Interviewer: What surface of the target does this binder cover?

Designer: It covers a mostly helical patch, with adjoining loops and a short stretch of strand, on the bacterial putative damage-inducible protein DinB. Every structure and binding effect here is computed rather than measured.

Interviewer: The target sequence is: MPPTPTAADLFVARYRQMAGYNGWANRRLYGAAAGLAEDQYRAERGAFFGSVHGTLNHLLVTDRIWMRRLTGAGEAPSRLDTILFETLAALTPAREAEDTRLLAFIMGLGEADLVAPLAYANTAGQLFEQPLATVLDHLFNHQTHHRGQVHCLISGFLGKGAAPSLDLIQYQRETGLAAAA

The starting design, a 94-residue minibinder, is: MILVFVFRFNDEFFEEAREEVEEAIKDYPEEEREAILDALDELLEKAEDKAEKNEDGEFEYAVDEDHTLVLTILVYVRKGGPKRVGVVLKLERR

A model of the two together, with the target as the first chain:
Amino acid sequence: MPPTPTAADLFVARYRQMAGYNGWANRRLYGAAAGLAEDQYRAERGAFFGSVHGTLNHLLVTDRIWMRRLTGAGEAPSRLDTILFETLAALTPAREAEDTRLLAFIMGLGEADLVAPLAYANTAGQLFEQPLATVLDHLFNHQTHHRGQVHCLISGFLGKGAAPSLDLIQYQRETGLAAAA
Amino acid sequence: MILVFVFRFNDEFFEEAREEVEEAIKDYPEEEREAILDALDELLEKAEDKAEKNEDGEFEYAVDEDHTLVLTILVYVRKGGPKRVGVVLKLERR
Repeated sequence: MPPTPTAADLFVARYRQMAGYNGWANRRLYGAAAGLAEDQYRAERGAFFGSVHGTLNHLLVTDRIWMRRLTGAGEAPSRLDTILFETLAALTPAREAEDTRLLAFIMGLGEADLVAPLAYANTAGQLFEQPLATVLDHLFNHQTHHRGQVHCLISGFLGKGAAPSLDLIQYQRETGLAAAA
Repeated sequence: MILVFVFRFNDEFFEEAREEVEEAIKDYPEEEREAILDALDELLEKAEDKAEKNEDGEFEYAVDEDHTLVLTILVYVRKGGPKRVGVVLKLERR
């Protein structure tokens, strides 16, 4: 009989799951976004960052900013609305690379790392300190928030069902975290 | 199709990575399994070299016309803490 995971095991596993889910969700969303016409991809529809184009770029921008804070390395844009890549074709491999980097970063973490404070400055230069786990909570929540906006826009352009489900439970079932009874 | 494997870098890294990949491809034809595992051994050695040098790395190995292995290794140190190493391995089946 396999040993029951400890609370610490589940705590660490939570972030590994969220990093894996993040990559899985982005692959599905980007696949759906590839079905948009160029004018749909760029169309301003009142999303917080305007369009699918603007929102997907914003998601990569914020991840690069956080990864530089977390690792001390990498390029980080100065503005949250920076357009890093003008086309979805160029953006897609950069998104995948950043998702892989984040997953590799999280795979190196143990419980002690997650509870330890991370000190950083926000874009306005104000200093903050908080447990690393809470930064990761924000990062994944922020991704989910904006992916929802993009998913909604794609559904509006291409019809209900054109964008695949991004439900975490589906990821859990596909990867064996949820076993059939 | 892409299979994704994730590892921490520990004393058992080589064995753990090999065992996980071998199990995942157990139903593949023998020639494919041998080619994938041979390529894997080379990528794992490159990952160990990067870990020893405290360097990040990304390695792609075209195993055959149908399979590619991609390994990403990230090495980082938090202030006052030990070195941390994370590895992501992808097996892409065309």

How do they meet?

Designer: The binder lays a sheet against the target helix that includes Glu96 through Gly108. Each swap is made on the template, meaning the best design so far.

Interviewer: Binder Arg8, on the first strand, sits near the like charge of target Arg16. Is Arg8 to Lys harmful or helpful to the complex?

Designer: Neither; it is predicted to be roughly neutral, so the template stays. Lysine leaves a positive charge beside Arg16, so any repulsion probably persists.

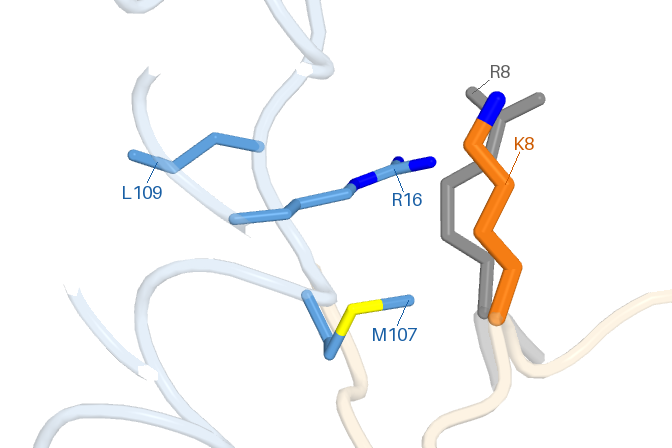
Arg8 to Lys near target Arg16, Met107 and Leu109, with the old side chain gray, the new one orange and target residues blue. The close-ups each come from a single predicted structure, whose polar contacts are dashed; the text follows the consensus of the predictions, so the two can differ.

Interviewer: Binder Asp66 is in a loop with no lasting target contact. How does Asp66 to Asn stack up against the template?

Designer: Roughly level in predicted binding, and it is not kept. Asparagine makes no stable contact either. Binder Arg8 now rests against target Met107, without evident benefit.

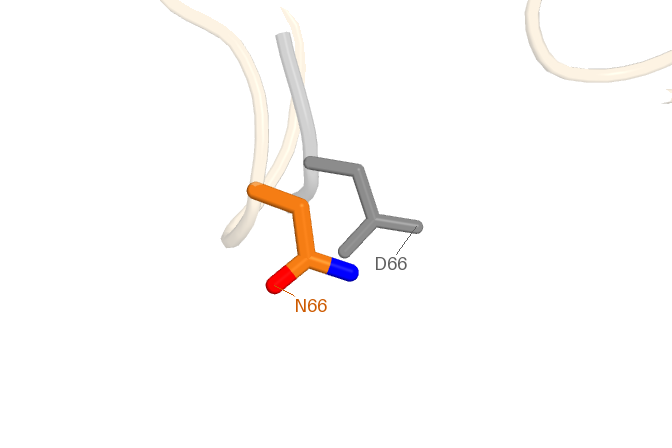
Asp66 to Asn, with no target residue near enough to draw.

Interviewer: Binder Arg78, in a loop, hydrogen-bonds to the backbone of target Asp113 and Pro117. Where does Arg78 to Asn stand?

Designer: Behind the template, by prediction. Asparagine only grazes Asp113 and is probably too short to reach the backbone oxygens that arginine uses.

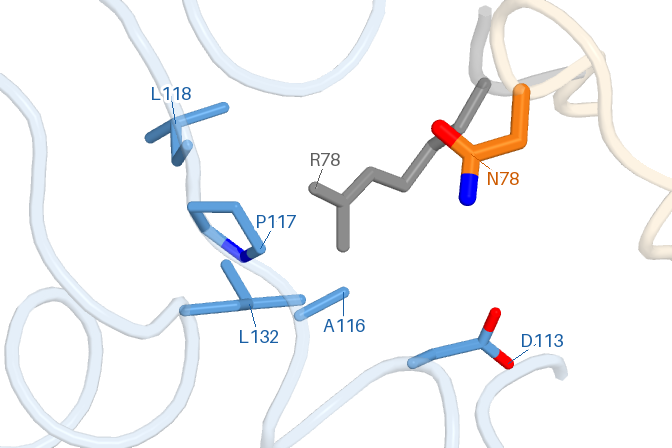
Arg78 to Asn, with target Asp113, Ala116, Pro117, Leu118 and Leu132.

Interviewer: True or false: Arg78 to Asp, replacing that same hydrogen-bonding side chain, would favor binding.

Designer: False; it is predicted to disfavor binding, so arginine stays. Aspartate finds no consistent partner, and binder Tyr76 trades its contact with target Leu109 for target Thr71. Both replacements are short, so lost reach is a likelier shared cause than negative charge.

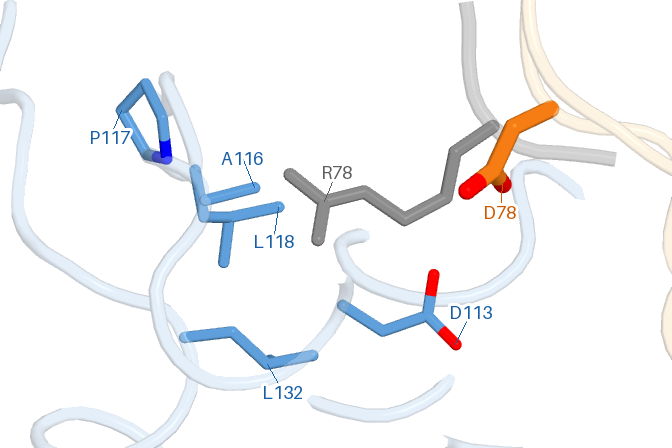
Arg78 to Asp, with target Asp113, Ala116, Pro117, Leu118 and Leu132.

Interviewer: Binder Arg84, on the fourth strand, lies against target Gly108 and Asp113 and forms a salt bridge with the latter. Does Arg84 to Tyr do anything to binding?

Designer: Yes, it greatly weakens predicted binding and is dropped. The binder cannot be placed reliably, so its new contacts are unknown. Tyrosine has no positive charge to pair with Asp113, which plausibly explains the loss.

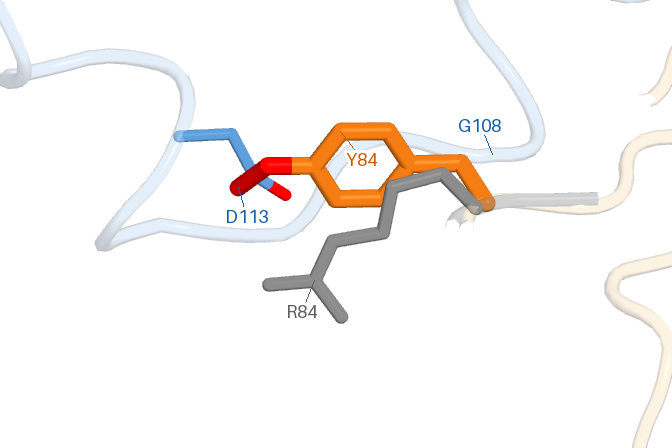
Arg84 to Tyr, with target Gly108 and Asp113.

Interviewer: Binder Val87, on the same strand, just brushes target Met107. Does Val87 to Tyr help or harm the complex?

Designer: It is predicted to harm it, so valine stays. The docking is uncertain, and the faint original contact explains little. A bulky ring might disturb the binder's own packing.

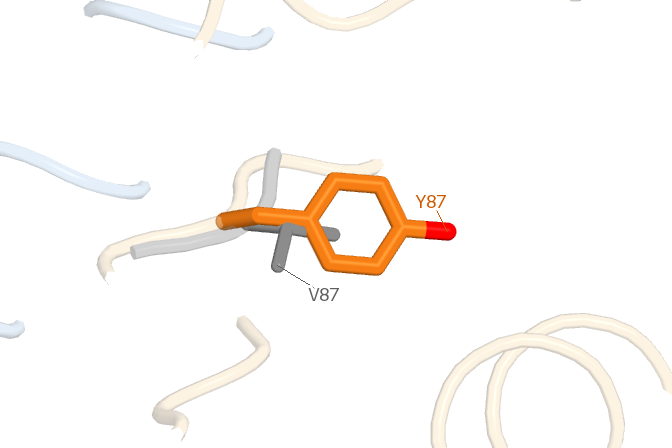
Val87 to Tyr, with no target residue near enough to draw.

Interviewer: Binder Thr72, on the third strand, rests on target Thr100. How does Thr72 to Ser compare with the template?

Designer: It falls behind in predicted binding and is set aside. Serine hardly reaches Thr100, suggesting that threonine's methyl group supplies useful packing.

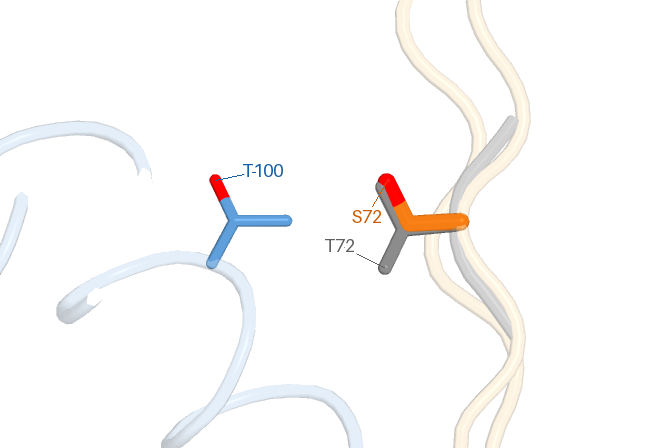
Thr72 to Ser, with target Thr100.

Interviewer: Binder Val88, on the fourth strand, nestles against target Thr100, Leu103 and Ala104. Where does Val88 to Leu stand on binding?

Designer: Far behind the template in the prediction, with no dependable placement on the target. Leucine is still hydrophobic, but it is longer and branches farther from the backbone, so it may not fit this close to the helix.

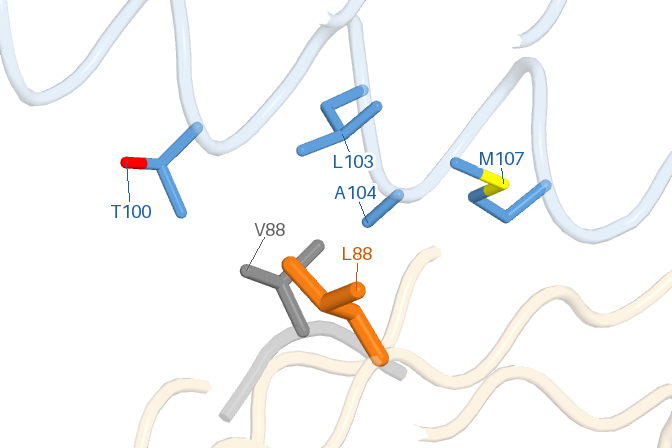
Val88 to Leu, with target Thr100, Leu103, Ala104 and Met107.

Interviewer: Binder Val4, on the first strand, grazes target Leu103. True or false: Val4 to Met would favor binding.

Designer: False; predicted binding is about the same, and the template stays. Methionine also only skims Leu103, so its extra length seems to find little use.

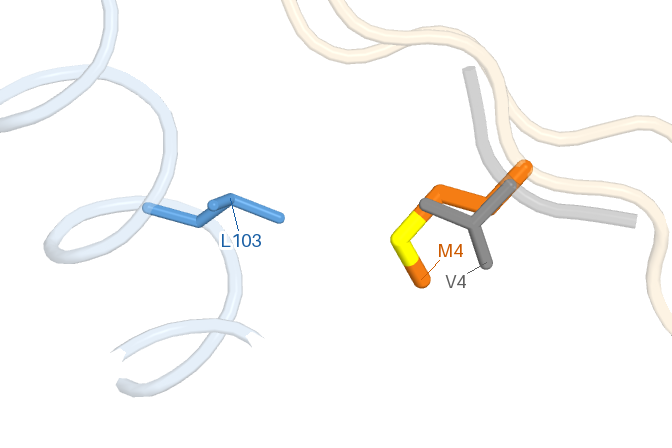
Val4 to Met, with target Leu103.

Interviewer: Back at binder Val88, against target Thr100, Leu103 and Ala104, does Val88 to Lys affect binding at all?

Designer: Yes, it sharply weakens computed binding, so valine remains. No trustworthy arrangement of the complex emerges. Burying a charge could be costly, but since leucine also fares badly, size and shape are the likelier common problem.

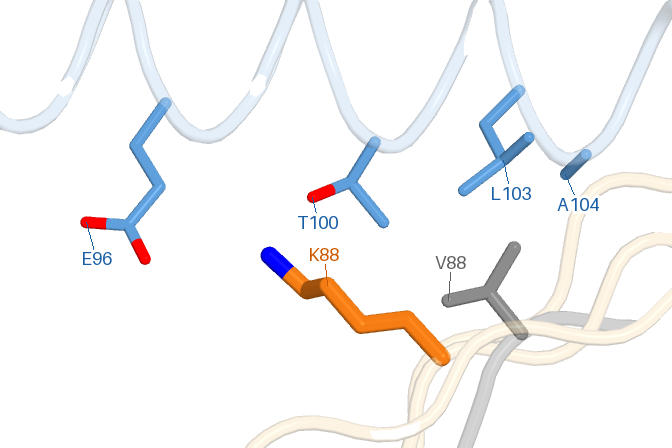
Val88 to Lys, laid onto the template's pose, with target Glu96, Thr100, Leu103 and Ala104.

Interviewer: Binder Phe7, on the first strand, has only a glancing contact with target Met107. Is Phe7 to Tyr harmful or helpful?

Designer: Neither, in the prediction, and it is not kept. Tyrosine makes the same marginal contact, and its hydroxyl appears to gain no partner on the target.

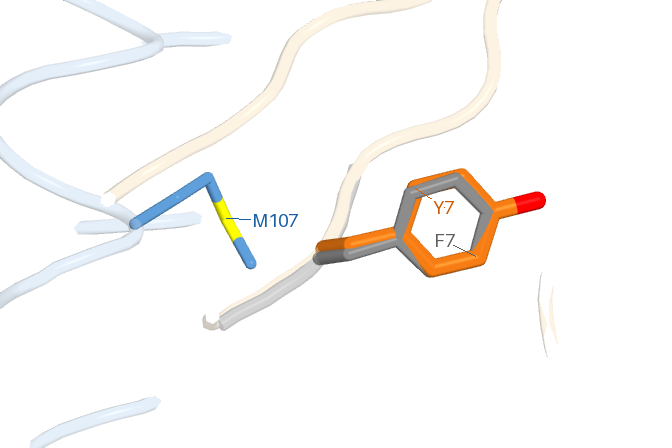
Phe7 to Tyr, with target Met107.

Interviewer: Next door, binder Val6 presses against target Leu103 and Met107. How does Val6 to Ala stack up against the template?

Designer: Far ahead in predicted binding, and this design becomes the template. Alanine keeps both contacts, while binder Ile2 now meets target Arg27. The smaller side chain may let the sheet settle more comfortably against the helix.

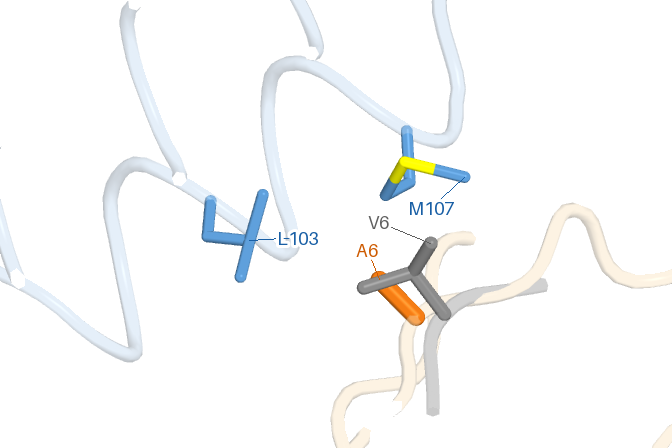
Val6 to Ala, with target Leu103 and Met107.

Interviewer: Binder Asp56 is a loop residue without a regular partner on the target. Where does Asp56 to Ser stand?

Designer: Ahead in predicted binding, so the template now carries both Ala6 and Ser56. Serine has no lasting target contact either, so the contacts do not explain the gain. An effect on the loop's shape or the binder's overall charge is possible.

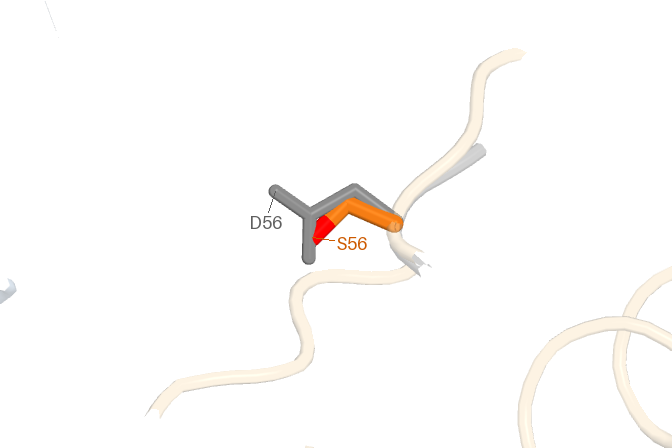
Asp56 to Ser, with no target residue near enough to draw.

Interviewer: In this template, binder Leu74 on the third strand lies across target Arg101, Ala104 and Phe105. True or false: Leu74 to Ala would favor binding.

Designer: False; it is expected to disfavor binding, and leucine stays. Alanine reaches only Ala104. Binder Tyr76 loses its hydrogen bond to the target Phe105 backbone and its contact with target Leu109, and binder Arg8 no longer leans on target Arg16. Leucine's bulk probably both covers the helix and steadies nearby contacts.

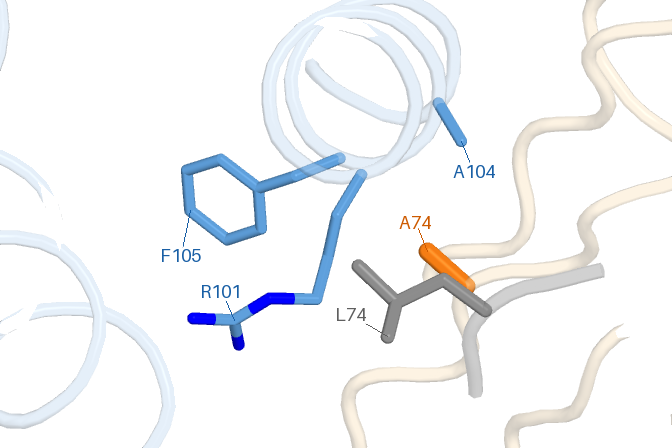
Leu74 to Ala, with target Arg101, Ala104 and Phe105.

Interviewer: Binder Ala6 sits against target Leu103 and Met107. Does Ala6 to Val, with Ser56 now present, do anything to binding?

Designer: Yes, it greatly weakens predicted binding, so alanine stays. Valine touches the same residues, but binder Leu74 loses target Arg101 while binder Lys90 gains packing against target Thr100. The swaps in both directions agree, suggesting that extra bulk here changes how the sheet is seated.

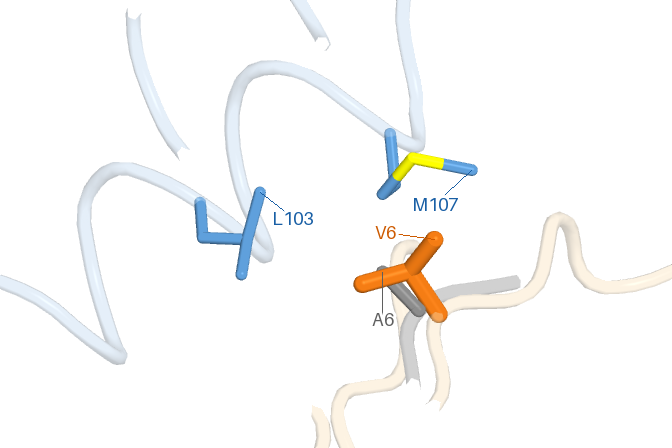
Ala6 to Val, with target Leu103 and Met107.

Interviewer: Binder Phe14, in the first helix, makes no sustained contact with the target. Is Phe14 to Pro harmful or helpful?

Designer: Neither; the modelled effect is roughly neutral, and it is not adopted. Proline does not engage the target either. It often disrupts helices, so this result is no assurance about the binder's own stability.

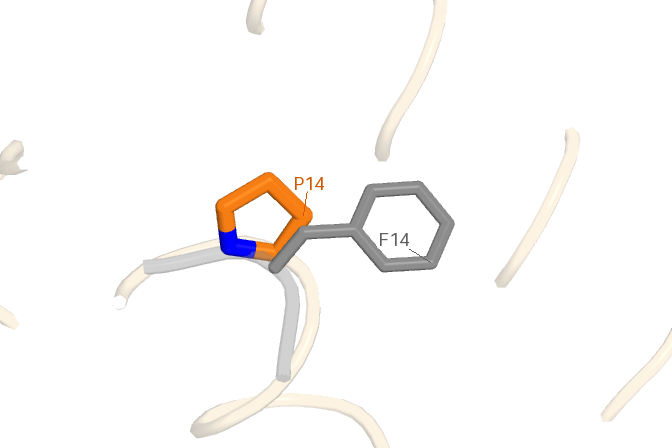
Phe14 to Pro, with no target residue near enough to draw.

Interviewer: Which design is best overall?

Designer: The one combining Val6 to Ala with Asp56 to Ser. Its predicted binding is far better than the starting design's, and its interface is modelled with confidence. Its sequence is: MILVFAFRFNDEFFEEAREEVEEAIKDYPEEEREAILDALDELLEKAEDKAEKNESGEFEYAVDEDHTLVLTILVYVRKGGPKRVGVVLKLERR

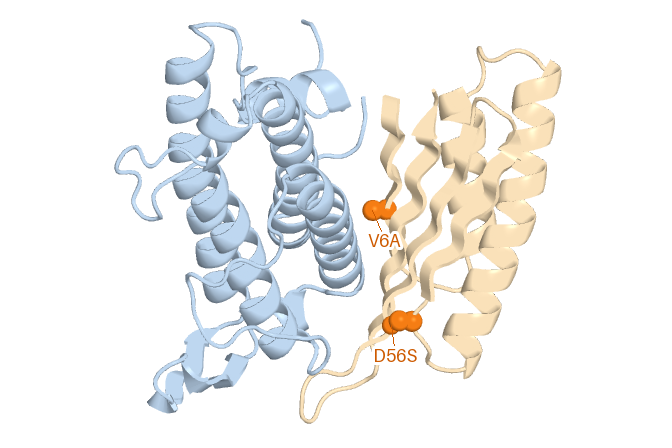
The whole final complex, with the target pale blue, the binder pale orange and the changed side chains, Ala6 and Ser56, as orange spheres.

Interviewer: What does this target want from a binder?

Designer: The predictions favor a sheet whose side chains are sized closely to the target helix. That means small alanine at binder position 6 against target Leu103 and Met107, and compact valine at 88 against target Thr100, Leu103 and Ala104. It also means larger leucine at 74 across target Arg101, Ala104 and Phe105, and threonine at 72 on target Thr100.

Around that patch, they favor binder Arg84 pairing with target Asp113. They also prefer binder Arg78 to the shorter residues tried, although its backbone hydrogen bonds are not among the final design's contacts. Binder Tyr76 hydrogen-bonds to the target Phe105 backbone, and binder Lys90 pairs with target Glu96 and hydrogen-bonds to target Thr100, but no swap tests either. Away from the interface, serine is favored over aspartate at binder position 56, for unclear reasons.

On the binder, the predictions argue against adding bulk at 6, 87 or 88, trimming 72 or 74, and giving up the arginine at 78 or 84.